The surface covered by the binder was a largely helical patch on a thiamine pyrophosphate enzyme TPP-binding domain-containing protein from Rathayibacter toxicus. The binder was a 113-residue nanobody, numbered here sequentially rather than by an antibody scheme. Nothing was measured: the structures were predicted, and every statement about binding was inferred from them.

Target sequence: MRRSDEKGPRSFLFRGRASLLTRSELLHAISPAIARSTVVAALGNTSRQIFAEFDHERCFYLLGSMGMPTSVGLGLSVGADHDVLVIEGDGGLLMNLGGVATAARYGRNNLKIVVVDNEAYESTGAQPSHSGKGANLATIAHGCGISRVVEVTTPDDAFALDAWLREPGVSLAVAKVANASDTPPRVQLTPPEIFHRVQNSLLKAEK

Starting nanobody: QVQLQESGGGLVQAGGSLRLSCAASGNTLSREMTGWYRQAPGKEREFVAAIYPDGYPLYADSVKGRFTISRDNAKNTVYLQMNSLKPEDTAVYYCASESRKYWGQGTQVTVSS

Structure prediction before any mutation:
Amino acid sequence: MRRSDEKGPRSFLFRGRASLLTRSELLHAISPAIARSTVVAALGNTSRQIFAEFDHERCFYLLGSMGMPTSVGLGLSVGADHDVLVIEGDGGLLMNLGGVATAARYGRNNLKIVVVDNEAYESTGAQPSHSGKGANLATIAHGCGISRVVEVTTPDDAFALDAWLREPGVSLAVAKVANASDTPPRVQLTPPEIFHRVQNSLLKAEK
Amino acid sequence: QVQLQESGGGLVQAGGSLRLSCAASGNTLSREMTGWYRQAPGKEREFVAAIYPDGYPLYADSVKGRFTISRDNAKNTVYLQMNSLKPEDTAVYYCASESRKYWGQGTQVTVSS
């Protein structure tokens, strides 16, 4: 597995690495995208950190809805003039590959998906893996029809990520992050408060 | 139009320090991340460090603990403090915007053993 001749944002994990990105490094890298977007995020440690550090009136945190952020984001992308940023976990993505395929077919140029893959990166890099996940999520997303797919594993990848997300087209980034032991404070809005806050913000943006 | 100007390169003994500066002019670069790359002879250009608009730093593994990136928004300037320099840090150092559309001309850093 020595294929390192590919260029650009599609660099693959076979390059080996000393350490994975942290969740904080990733979230700071996409904080401009969070700020400019309607955000649809599955509830979890990533969205708890978004709530604590980057929250705004168009951040929609979905309680108990693994796999649904992509489908909700697709729907919002059709009606919005601004970016829609979906934050999904690797498990949630795999639970709704049909949603990814539908997003690829019907998504607008403003639909941006960041998959936070917090499982350990295989350290061998150059060897084929039989791993329990076994799946290359970027390859799977591309197979679902998304033409703009990248893997984000290094600081160089993170540095360039926001600019890449700004380009037109349904886009999906698979970000490999280290498992963190920290547990950010829970999202302190109730589901009805979140819904009404986002609804009100979207109605004003249409004006 | 964005223009990036590096300065602060030079010759230094191993273990020494240098401070690079990247001054930006011609637009509002404070919204984009500014980062440093380097290219040693015969090698590909590689990422070194960047600083996000909120001041959060990002480093390549090879420089963590030795290099410190910072920003002065009033001067529209990004600094790279390089300590504990090694001969393998010898390279031309470039600053760049996160879109990678705008690059400086480069400044040579040479670390002698």

In the starting model, the binder's M33, Y37, F47, A50 and E98 surrounded target F159, while its Y37 and R100 made polar contacts with target D156. CDR2 lay across target E25, H28 and A29. Each design was compared with the baseline, meaning the best design up to that point, initially the starting nanobody.

The first design changed E to M at position 98 in CDR3, and the predicted effect was strongly negative. The glutamate had packed on target F159 and formed a salt bridge with target R166, despite lying near the like charge of target D162. Methionine made no stable contact, and the binder shifted. The salt bridge probably outweighed the nearby repulsion.

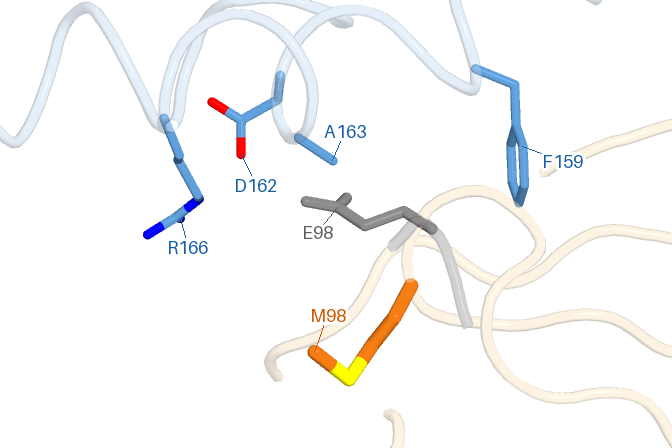
E to M at position 98 near target F159, D162 and R166, with the old side chain gray, the new one orange and target residues blue. These views use one predicted model apiece and draw its polar contacts as dashes; the description keeps to bonds found in a majority of the models.

Combining G to S at position 35, Y to R at position 52 and S to N at position 99 was predicted to be highly deleterious. The binder's Y52 in CDR2 had rested on target H28 and A29, while its G35 and S99 had only grazed target F159 and A163, respectively. The variant could not be placed reliably on the target, and no single mutation could be blamed.

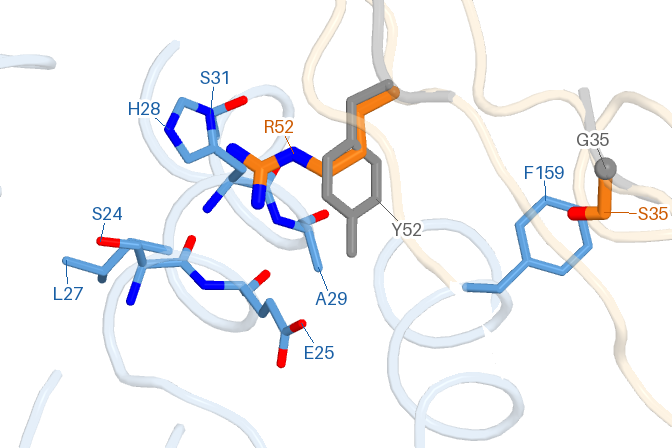
Y to R at position 52 and G to S at position 35, overlaid on the earlier pose near target H28, A29 and F159.

With R to N at position 100, the modelled interaction became much weaker. This CDR3 arginine had held target D156 through both a salt bridge and a hydrogen bond to its backbone. The shorter, uncharged asparagine kept neither, and in a shifted pose it made only a backbone hydrogen bond with target R3.

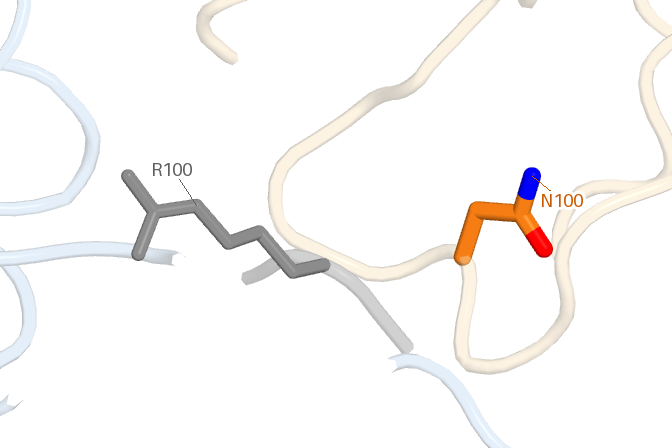
R to N at position 100, with the old binder overlaid on the new pose and no target residue close enough to draw.

A change from A to V at position 50 in CDR2 was expected to hurt severely. Alanine had packed directly on target F159, whereas valine left the binding geometry uncertain. Both are nonpolar, so the likely problem was a lack of room for two more methyl groups beside the ring.

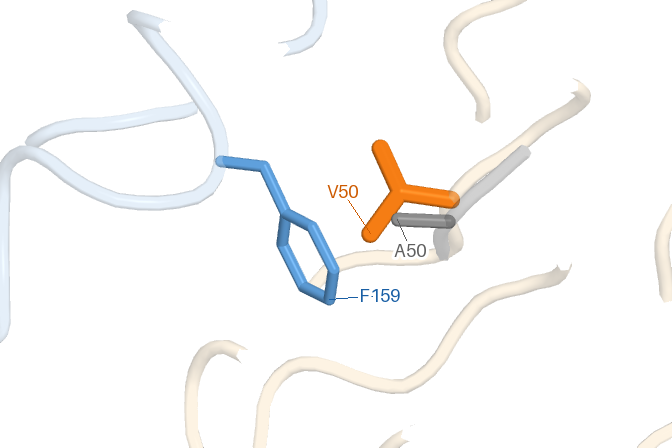
A to V at position 50 beside target F159.

The next design carried Y to W at position 59, S to N at position 97 and S to I at position 99, a set predicted to be harmful. Positions 59 and 97 remained marginal to the interface. The binder's I99 now packed on target A163, and its D54 on target H28. These added contacts did not explain the loss.

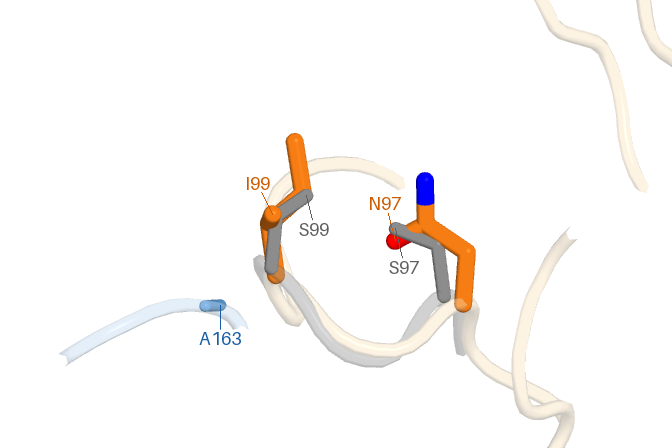
S to I at position 99 and S to N at position 97, shown with target A163.

For T to M at position 34, Y to Q at position 52 and L to I at position 58, the combined predicted effect was negative. Glutamine kept contact with target H28 and hydrogen-bonded to its backbone, but lost the tyrosine's packing on target A29. Isoleucine retained the leucine's contacts with target E25 and P155, and position 34 stayed peripheral. Losing the broad aromatic face may have mattered, although that change was not isolated.

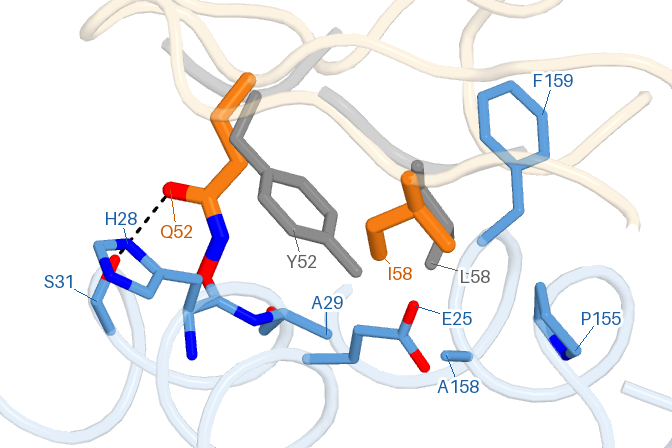
Y to Q at position 52 and L to I at position 58 near target E25, H28, A29 and P155.

On its own, G to V at position 35 in CDR1 was predicted to be very harmful. Glycine had made only a glancing contact with target F159, yet valine yielded no dependable model of the complex. As the earlier serine variant had also lost its pose, the absence of a side chain here may have left space that the ring needed.

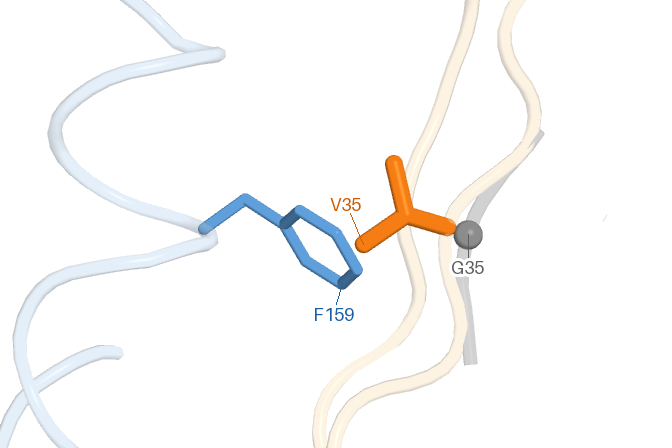
G to V at position 35, overlaid on the earlier pose beside target F159.

Substituting R to Y at position 100 greatly weakened the modelled interaction. No reliable bound arrangement emerged to replace the one in which arginine gripped target D156. Neither a small nor a large uncharged side chain had served here, suggesting a need for the positive charge opposite the aspartate.

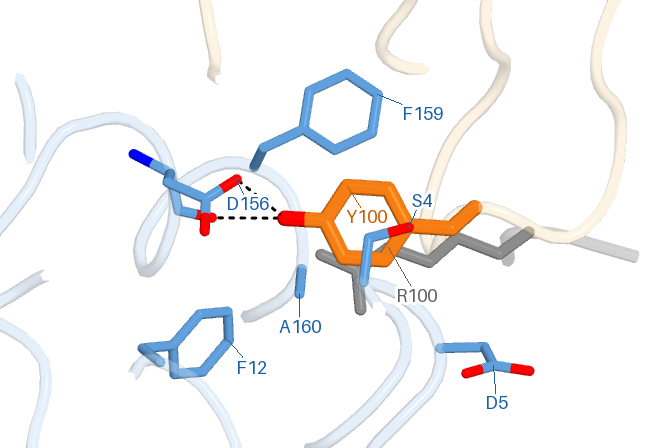
R to Y at position 100 near target D156, F159 and A160.

Together, E to I at position 32, Y to H at position 52 and L to F at position 58 were predicted to be strongly deleterious. Position 32 made no lasting contact before or after. Histidine engaged target H28 and P32 but left A29, which the new phenylalanine reached. Meanwhile, the binder's framework residues Y37 and F47 both lost their packing on target F159, a plausible cost that could not be traced to one mutation.

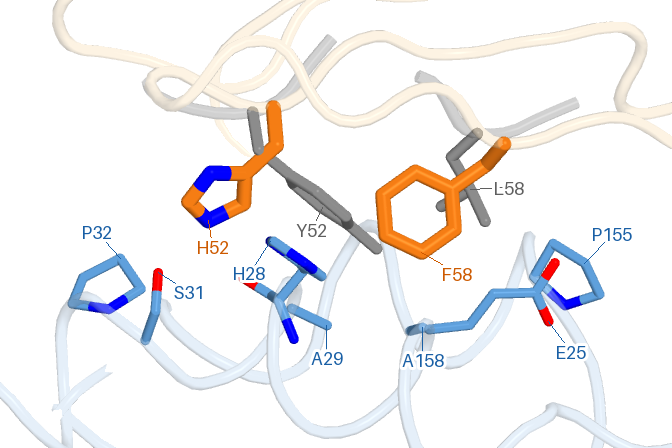
Y to H at position 52 and L to F at position 58 near target E25, H28, A29, P32 and P155.

The mutation Y to F at position 56 in CDR2 was predicted to be beneficial, and this design became the baseline. Phenylalanine packed on target S24, E25 and H28 just as tyrosine had, and the binder's P53 gained contact with target P32. The hydroxyl had shown no hydrogen bond to the target, so removing it may have avoided the cost of partly burying an unpaired polar group.

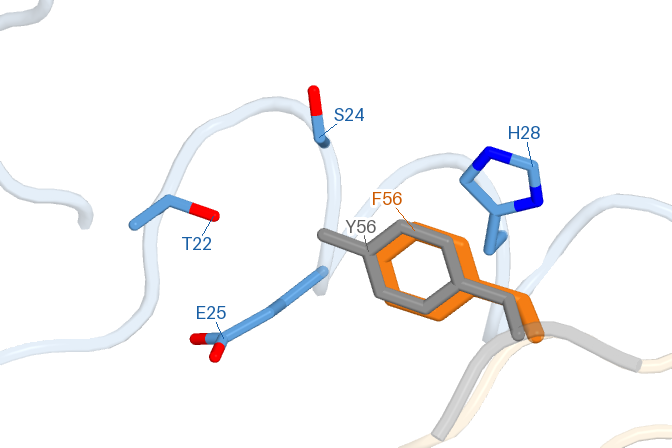
Y to F at position 56 near target S24, E25 and H28.

On this new baseline, A to L at position 96 in CDR3 had a large negative predicted effect. Both side chains packed on target F159, so the contacts alone did not account for it. Crowding beside the ring, as suspected at positions 35 and 50, was a reasonable inference.

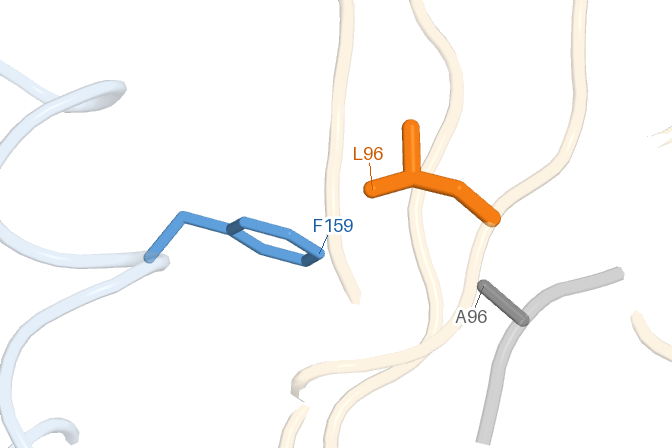
A to L at position 96 beside target F159.

Changing L to M at position 58 was predicted to be neutral, and the baseline was kept. The flexible methionine preserved the packing on target E25 and P155 and also reached target A158. The site accommodated this different nonpolar shape, but the extra contact brought no evident gain.

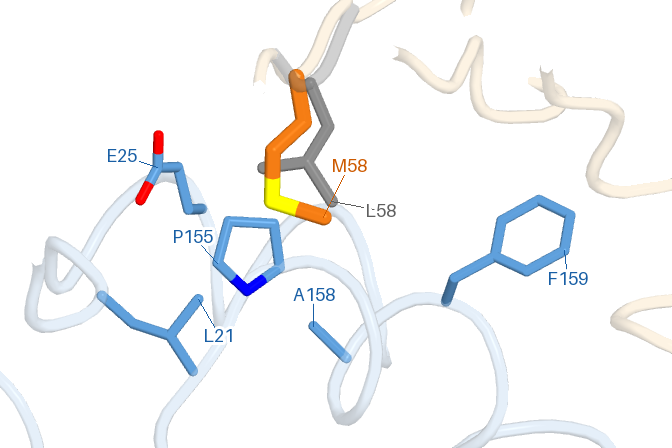
L to M at position 58 near target E25, P155 and A158.

The mutation E to Y at position 32 in CDR1 was expected to hurt considerably. Neither residue contacted the target consistently. Elsewhere, the binder's Y52 gained a hydrogen bond to the backbone of target E25, but its P53 left target P32 and its D61 lost a hydrogen bond to target S19. The effect therefore appeared indirect.

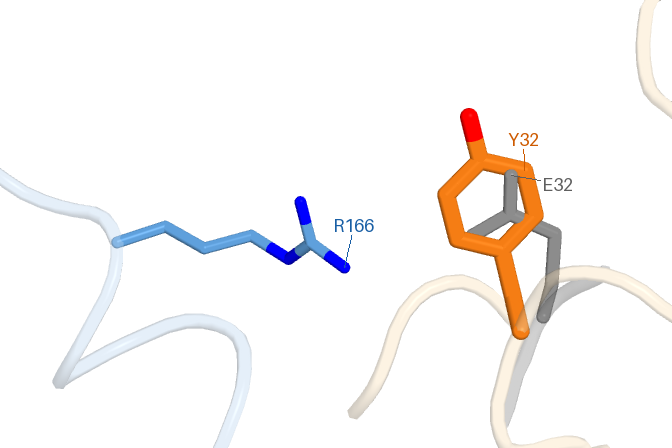
E to Y at position 32, shown with target R166.

With E to G at position 32, the modelled interaction was again far weaker. Glycine made no stable contact either, and the binder's P53 once more lost target P32. Since a large and a minimal replacement fared alike, bulk was an unlikely cause. Altered loop positioning or the loss of a negative charge near target R166 may have contributed.

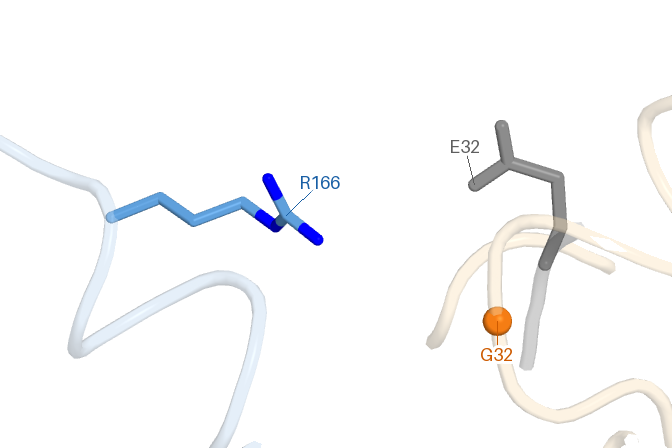
E to G at position 32, shown with target R166.

A design joining E to Y at position 32, M to S at position 33 and P to N at position 53 was predicted to be harmless overall, and did not replace the baseline. Tyrosine still made no steady contact, serine packed on target F159 as methionine had, and asparagine only brushed target S31 and P32. The binder's S99 gained packing on target A160. One or both companion mutations apparently offset the tyrosine's cost, so the need for glutamate at position 32 depended on its surroundings.

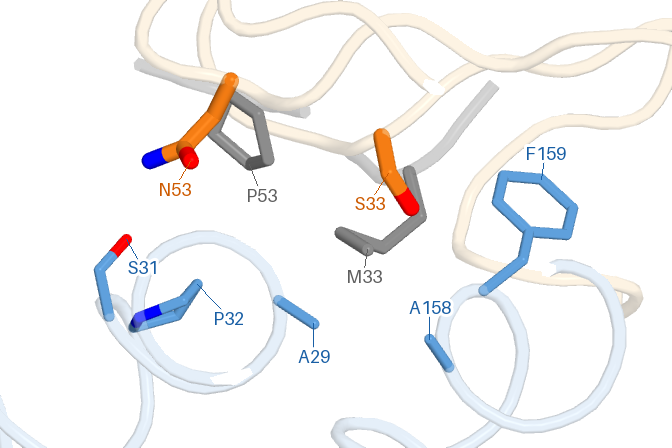
M to S at position 33 and P to N at position 53 near target S31, P32 and F159.

The combination of M to S at position 33, L to M at position 58 and S to G at position 99 was predicted to be helpful and became the baseline. Serine maintained contact with target F159, and methionine again reached target A158. Glycine gave up the hydrogen bond that S99 had made to the target F159 backbone in the previous baseline. In addition, the binder's E32 formed a salt bridge with target R166, and its Y52 packed on target F159. Smaller side chains may have let the loops settle closer, but the credit could not be divided, and M58 alone had been neutral.

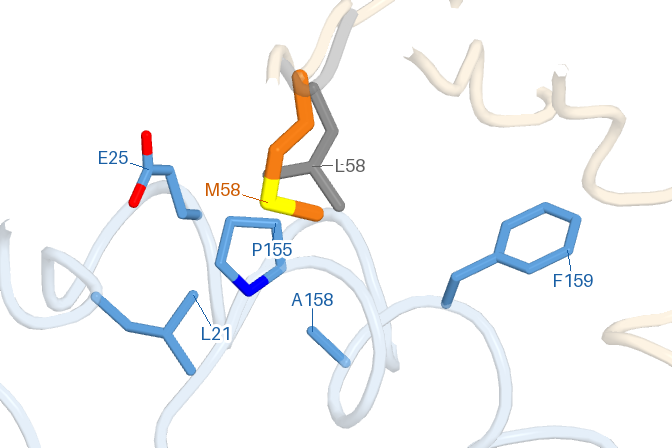
L to M at position 58 near target E25, P155, A158 and F159.

From there, S to A at position 33 left the modelled interaction essentially unchanged, and serine was retained. Alanine packed on target F159 in the same way, suggesting that the hydroxyl contributed little.

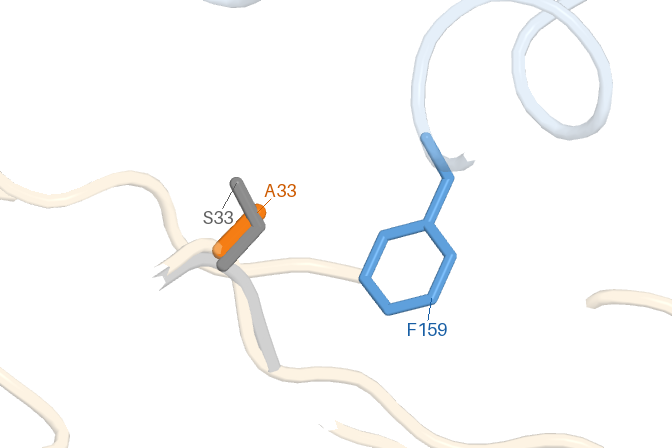
S to A at position 33 beside target F159.

The best design overall thus carried M to S at position 33, Y to F at position 56, L to M at position 58 and S to G at position 99. Its interface was modelled with confidence, and its predicted binding was better than that of the starting nanobody.

Final nanobody: QVQLQESGGGLVQAGGSLRLSCAASGNTLSRESTGWYRQAPGKEREFVAAIYPDGFPMYADSVKGRFTISRDNAKNTVYLQMNSLKPEDTAVYYCASEGRKYWGQGTQVTVSS

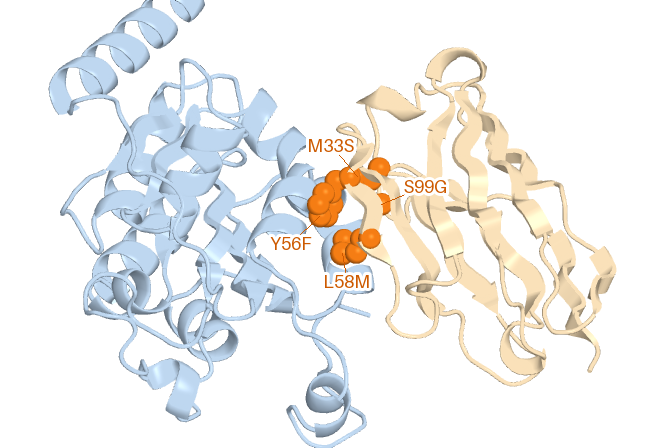
The final complex, with the target pale blue, the binder pale orange and the side chains that differ from the start shown as orange spheres.

The predictions favored a binder that enclosed target F159 without crowding it. Aromatic residues at binder positions 37, 47 and 52 lined that site, although the first two were never varied. Glycine at 35 and alanine at 50 and 96 were preferred to the larger residues tried, while serine or alanine sufficed at 33. Along target E25, H28 and P155, the models favored phenylalanine over tyrosine at binder position 56 and accepted leucine or methionine at 58. Every design replacing the binder's Y52 fared worse, though each carried other mutations.

The models also favored complementary charges: binder R100 opposite target D156, and glutamate near target R166, which was paired with binder E98 at the start and E32 at the end. The changes to avoid, by these predictions, were removing any of those charges in isolation and adding bulk beside target F159.